# Interface mutations in a minibinder against a DUF6457 protein

The target is a bacterial DUF6457 domain-containing protein, possibly represented here by a single domain. Its binding site is mostly helical, with a broad hydrophobic surface and several charged side chains. The binder is a 72-residue minibinder that meets this site with three helices.

Target sequence: METWIDDLARALGEEPLSDDDVETLLAVARDVAHRVERRITPLSTFLLGSAVGRREAAGEGRAAALAEALATLRGLLPEPSTD

Starting binder sequence: SPEDEALFQDILAAWRFLIRMAKEAGNEKVARFFERSMRYAIENQERIDLQRTFDQLGLAEYMLGYIFARHQ

Computed backbone of the complex, before any changes:
């Protein structure tokens, strides 16, 4: 699993995602799939990455940028079903 | 199963999105990497873990969005 995504990181000229980042991103993706709809999960993670990249390009640290973008995304999600 | 088929269609849609984004960025090497990966998934649908595959595509989309914005 991680090998394919690490190969992608190298092809893009990026450092591999940390295990903590992978875990965080997968958890958010699952939240979107369950609380909204699986079909929009790919767009949501793309937009999340875009937000982090924009903040980092403006001088923000990556960890802070990710935390802020995650908080924004999670604040827009409807509450999970209790059923 | 109908649920597995629906998930597989979502996987294909995610692959097509990634390929389009890579091509729009002019990164043909990454586009071909995605195309090869999609072909493998189509040829091996019954042997791959569909949920794991979908999860990895979400990570790939995050990375592309990040790269596009970092280079704007």
């Amino acid at each position: 699993m991680e090998t394919w995504i690490d190969d992608l990181a190298r092809a893009l000229g990026e450092e591999p995602l940390s295990d903590d980042d992978v875990e965080t991103l997968l958890a958010v993706a699952r939240d979107v799939a369950h609380r909204v709809e699986r079909r929009i999960t790919p767009l949501s993670t793309f937009l999340l990455g875009s937000a982090v990249g924009r903040r980092e390009a403006a001088g923000e640290g990556r960890a802070a940028a990710l935390a802020e973008a995650l908080a924004t995304l999670r604040g827009l999600l409807p509450e999970p079903s209790t059923d | 199963s109908p649920e597995d088929e629906a998930l597989f269609q979502d996987i294909l849609a995610a692959w097509r999105f990634l390929i389009r984004m890579a091509k729009e960025a002019g990164n043909e090497k990454v586009a071909r990497f995605f195309e090869r990966s999609m072909r493998y998934a189509i040829e091996n649908q019954e042997r791959i873990d569909l949920q794991r595959t979908f999860d990895q595509l979400g990570l790939a989309e995050y990375m592309l969005g990040y790269i596009f914005a970092r280079h704007q």

All structures and binding changes described here are computed predictions, not measurements. Each mutant is made from and compared with the current lead, initially the starting binder. Mutations are always in the binder, and target residues are labelled as such.

## Helix 3 and its neighboring helices

The first mutant combines G58I and I67Y in helix 3. G58 makes a backbone hydrogen bond to target T45, and I67 rests against target E14. The predicted binding outcome is a large gain, and this mutant becomes the current lead. I58 keeps the hydrogen bond and adds packing against target L26, A29 and T45, while Y67 lies on target L12. Better coverage of hydrophobic surface is the likely cause, although neither mutation can be credited alone.

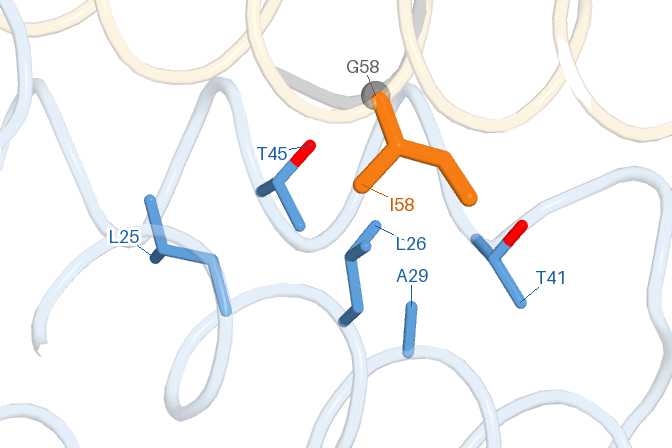
G58I beside target L26, A29 and T45, with the old residue in gray, the new one in orange and target residues in blue. Throughout, dashed lines are the polar contacts of just the one model drawn; the text counts only contacts that most of the models share.

D10F is paired with Y66S. D10, in helix 1, forms a salt bridge with target R38 and touches target R39. Y66, in helix 3, lies across target E14, G49, V52 and G53 and hydrogen-bonds to target E56. In this binder the pair is predicted to impair binding, and it is dropped. F10 touches both arginines without a salt bridge, and S66 reaches only target G49. Either loss could account for the result.

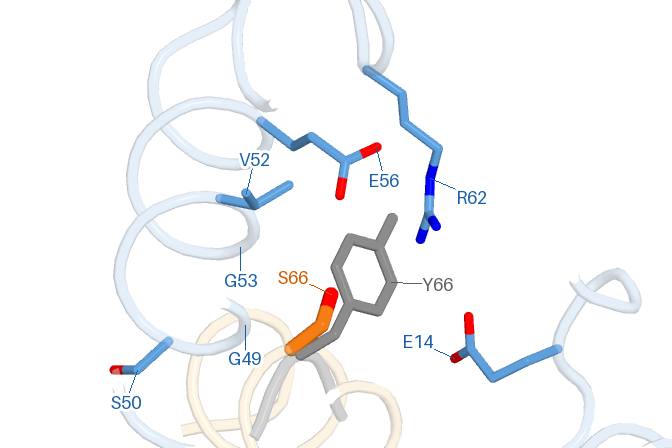
Y66S among target E14, G49, V52, G53 and E56.

Y66H replaces the same tyrosine, while S37Y replaces a helix 2 serine that hydrogen-bonds to target W4. This sequence is expected to bind about as tightly as the current lead, which stays. Y37 touches target W4 without the hydrogen bond. H66 retains much of the tyrosine's packing and hydrogen-bonds to target E14 and E56, which may make it an adequate substitute.

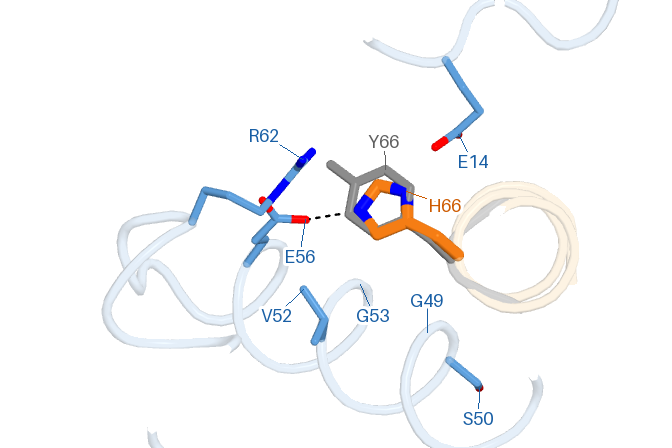
Y66H with target E14, G49, V52 and E56.

F68I changes a helix 3 residue that lies against target F46. With this mutation, predicted affinity rises, and the mutant becomes the current lead. I68 still touches target F46, while binder L64 loses its contact with that ring. The smaller, branched side chain may fit better, but the contacts do not explain the gain.

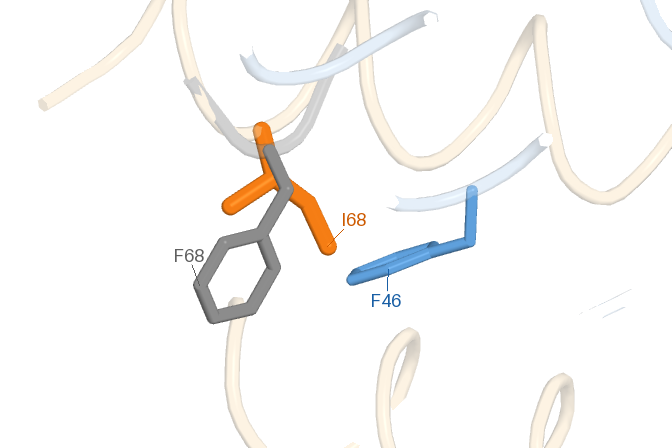
F68I next to target F46.

F17W and A60D come together. F17, in helix 1, touches target L43 and F46, and A60, in helix 3, touches target W4. Against the current lead, the computed outcome is a wash, and neither is kept. W17 has the same partners, while D60 hydrogen-bonds to target W4 and touches target L8. These additions may offset the packing that helix 2 loses on target D7, L8 and A11.

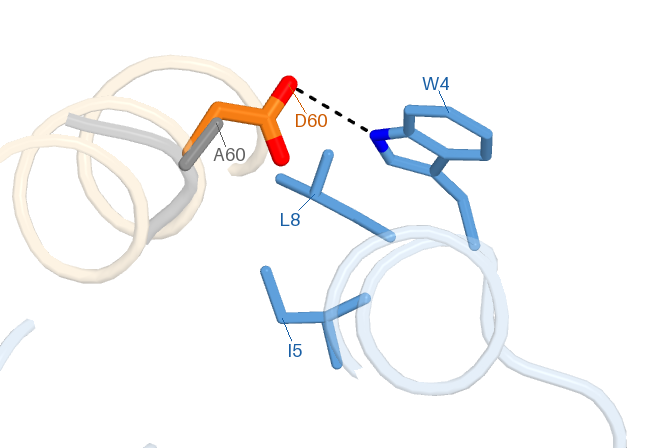
A60D near target W4, I5 and L8.

## Around target L12, L26 and T45

Y67W enlarges a ring that touches target L12 and E14 in the current lead. The mutation has essentially no effect on modelled binding and is not retained. W67 keeps both contacts and adds a hydrogen bond to the backbone of target L12, so either aromatic residue appears to serve.

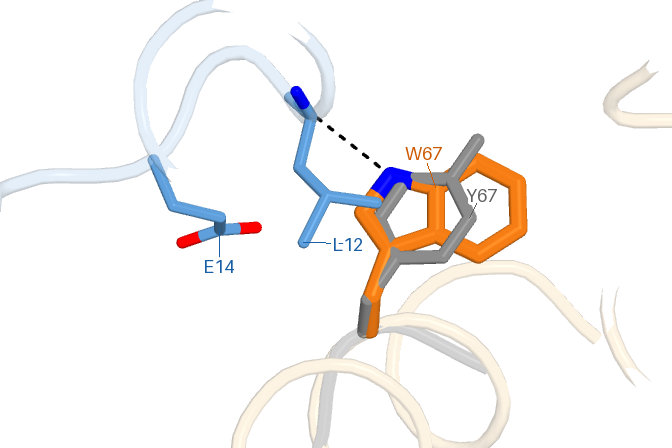
Y67W alongside target L12 and E14.

D55I removes a helix 3 charge that sits against target L26. The mutant is predicted to bind with about the same tightness, so D55 stays. I55 touches target L26, but binder I58 and L59 no longer do, suggesting that packing is merely redistributed.

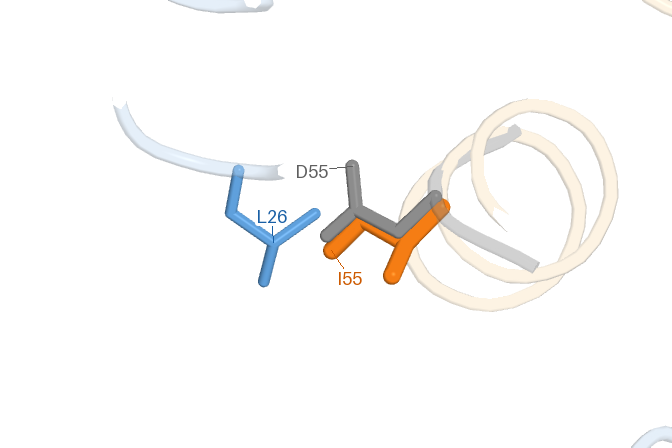
D55I beside target L26.

D55E lengthens that same neighbor of target L26, and A6E replaces a helix 1 alanine that only grazes target R38. With both in place, predicted affinity holds, and the current lead is unchanged. E55 maintains its contact, and E6 remains marginal, probably too peripheral to pair with the arginine.

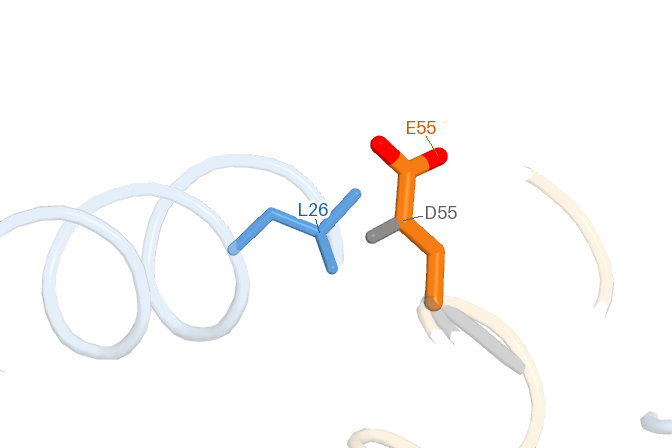
D55E beside target L26.

Y62N shortens a helix 3 residue that contacts target L17, L25, T45, L48 and G49. The predicted outcome is neither a gain nor a loss, and Y62 stays. N62 touches only target L25 and T45 but hydrogen-bonds to the latter's backbone, which may compensate for the reduced packing.

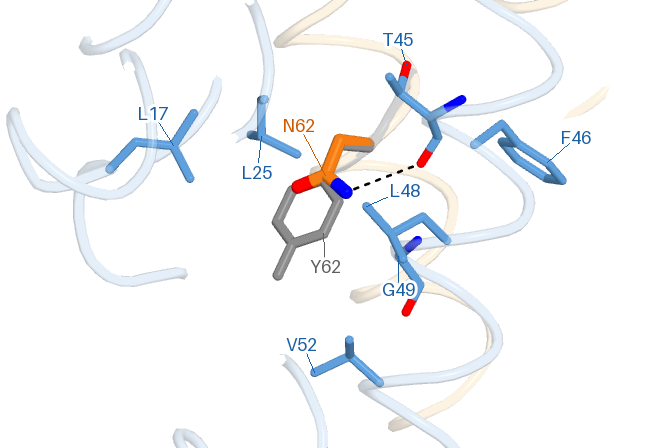
Y62N among target L17, L25, T45, L48 and G49.

## The target's arginine pair and first helix

A6V and D10P both alter helix 1, where A6 brushes target R38 and D10 forms the salt bridge with it. Together they are predicted to weaken binding and are discarded. V6 stays peripheral, and P10 makes only faint contact with target R39. The missing salt bridge is a plausible cause, as is proline's tendency to disrupt helices.

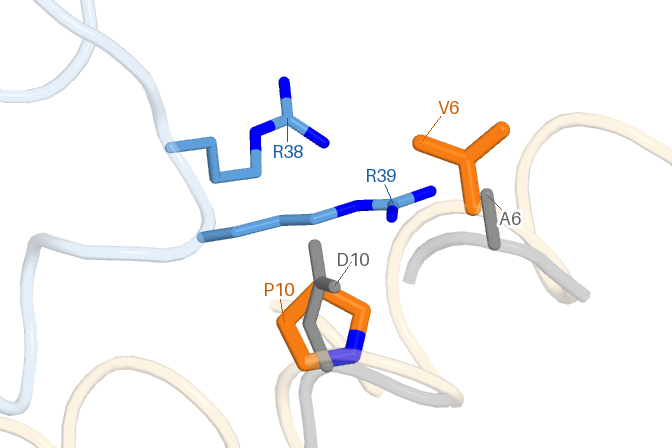
D10P and A6V near target R38 and R39.

D10Q neutralizes the same partner of target R38, while M63F replaces a helix 3 methionine nestled among target I5, L8, A9, L12 and L17. This sequence is expected to bind more loosely and is set aside. Q10 offers a hydrogen bond in place of the salt bridge, and F63 keeps the methionine's partners and adds target E14. The lost charge may be responsible, though a rigid ring could also fit less well than flexible methionine.

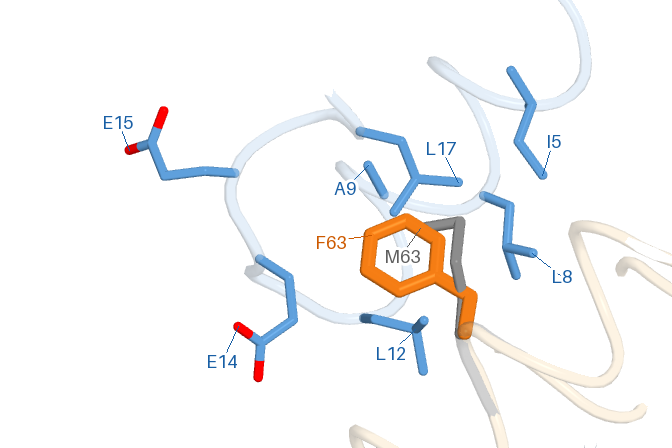
M63F among target I5, L8, A9, L12 and L17.

F34Y is combined with A60K. F34, in helix 2, rests on target W4 and L8, and A60 also touches target W4. With these mutations, computed affinity falls, and the current lead stands. Y34 loses target W4, K60 lies against target W4 and L8, and helix 2 gives up contacts with target D7, A11 and L12. Added bulk and polarity probably disturb this hydrophobic cluster.

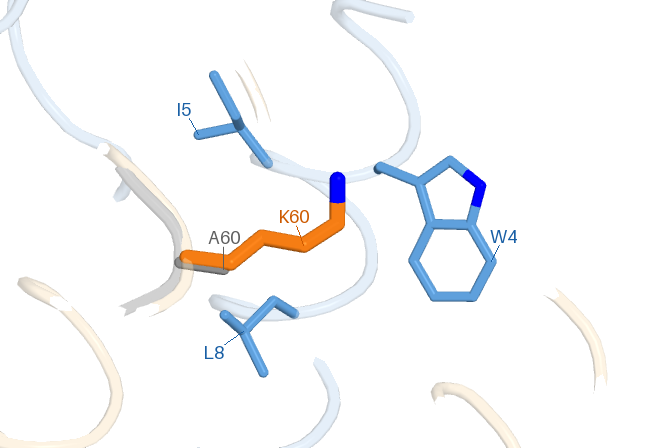
A60K near target W4, I5 and L8.

## Along helix 3 and across to helix 1

R52F replaces a helix 3 arginine that has no persistent contact with the target. The modelled binding outcome is a wash, and the mutation is not kept. F52 also fails to engage the target, which likely explains the indifference.

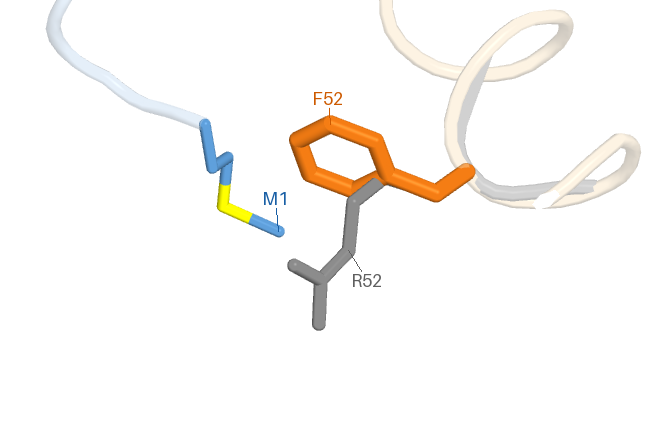
R52F shown with target M1.

E61A and Y66R both lie in helix 3. E61 touches target P42 and F46, while Y66 spans target E14, G49, V52, G53 and E56. Introduced together, they improve predicted binding, and the mutant becomes the current lead. A61 keeps both contacts without placing a charge on nonpolar surface. R66 retains the backbone hydrogen bond to target G49 and forms salt bridges with target E14 and E56, although it also approaches the positively charged target R62. Either mutation could supply the gain.

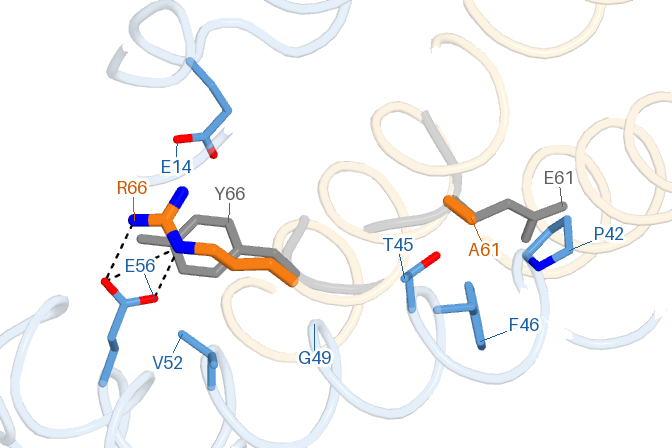
Y66R and E61A with target E14, P42, F46, G49 and E56.

R52Y again changes the arginine that lacks a stable target partner. The mutant is predicted to bind about as tightly as the current lead, so R52 stays. Y52 makes no lasting contact either, consistent with a position outside the interface.

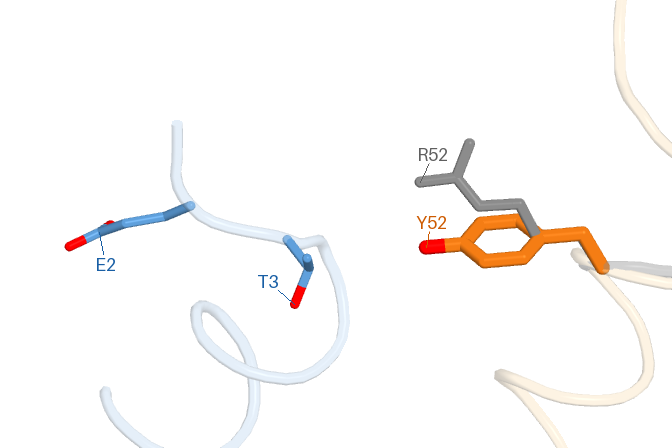
R52Y shown with target E2 and T3.

L7F accompanies Y62R. L7, in helix 1, leans on target R38, and Y62 now contacts target L17, L25, T45, L48, G49 and V52. With this pair, predicted affinity falls sharply, and both are rejected. F7 still touches target R38, while the new arginine retains only target L25, T45 and G49. Since asparagine is tolerated at position 62 in an earlier lead, a charge in this hydrophobic pocket is a likelier cause than loss of the ring alone. L7F may also contribute.

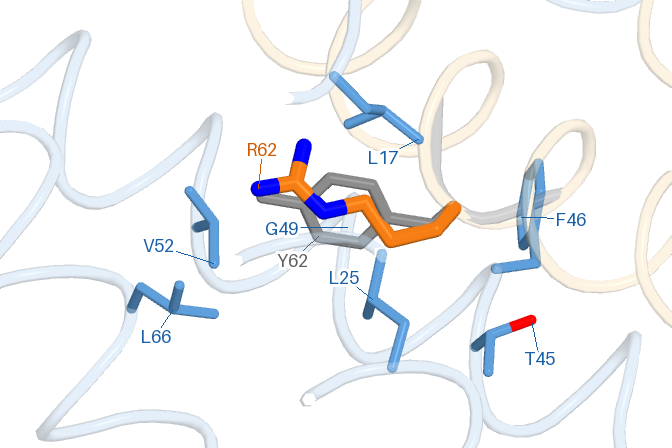
Y62R among target L17, L25, T45, G49 and V52.

F17L is paired with the reversion R66Y. F17 touches target L43 and F46, and R66 bridges target E14 and E56. The predicted outcome is roughly even, leaving the current lead in place. The new leucine contacts target P42 and L43, and Y66 exchanges the salt bridges for ring packing and a hydrogen bond to target E56. Arginine therefore seems dispensable at position 66, although F17L could mask a difference.

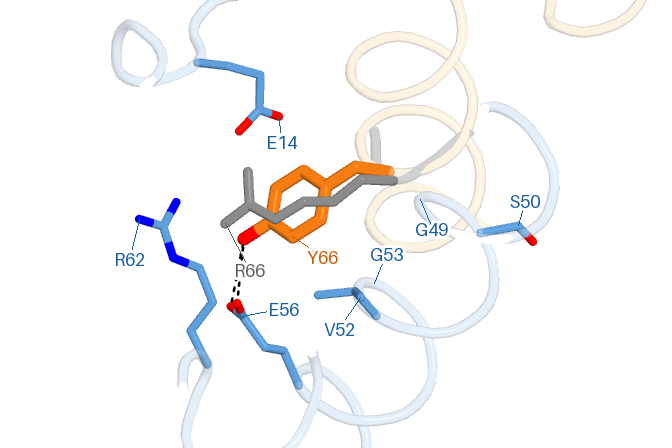
R66Y with target E14, G49, V52, G53 and E56.

M21I changes a helix 1 contact with target F46, and F54L changes a helix 3 contact with target R38 and P42. Together they have little effect on computed binding and are not adopted. I21 still meets target F46, though binder L64 and I68 lose it, and L54 keeps only target R38. Binder V30 gains target L8, and the interface appears to tolerate this reshuffling.

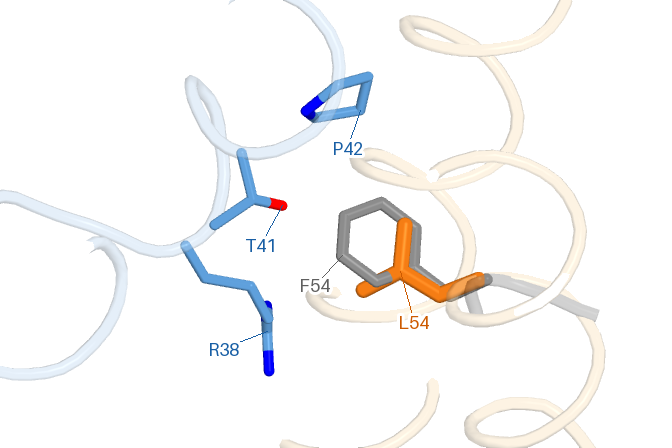
F54L near target R38, T41 and P42.

## The whole interface

The best design carries G58I, E61A, Y66R, I67Y and F68I. It is predicted to bind far better than the starting binder, and its interface is modelled with confidence.

Final binder sequence: SPEDEALFQDILAAWRFLIRMAKEAGNEKVARFFERSMRYAIENQERIDLQRTFDQLILAAYMLGRYIARHQ

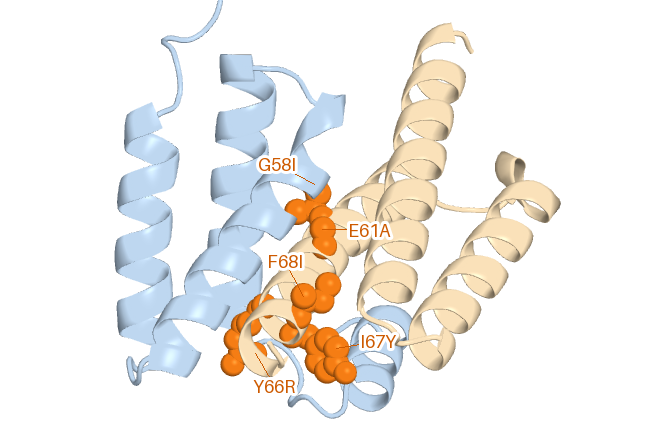
The final complex, with the target in pale blue, the binder in pale orange and side chains that differ from the start as orange spheres.

The predictions favor a largely hydrophobic helix 3 as the core of the interface. The largest gain comes with isoleucine at 58, against target A29 and T45, together with tyrosine at 67, against target L12, where tryptophan also serves. L59, Y62 and M63 cover the adjoining nonpolar surface. Near target F46, isoleucine is preferred to phenylalanine at 68, and alanine suffices at 61. Helix 2 adds F33 and F34 against target W4 and L8.

At the charged edges, the predictions favor keeping aspartate at 10 opposite target R38, since every mutant that replaces it fares worse, though each carries a second mutation. Position 66 suits a side chain that reaches target E14 and E56, as arginine, tyrosine and histidine do. Positions 52 and 55 tolerate the substitutions tried without benefit. On the evidence of paired mutations, the features to avoid are a short side chain at 66, proline at 10, and a long, positively charged side chain in the hydrophobic surroundings of position 60 or, especially, 62.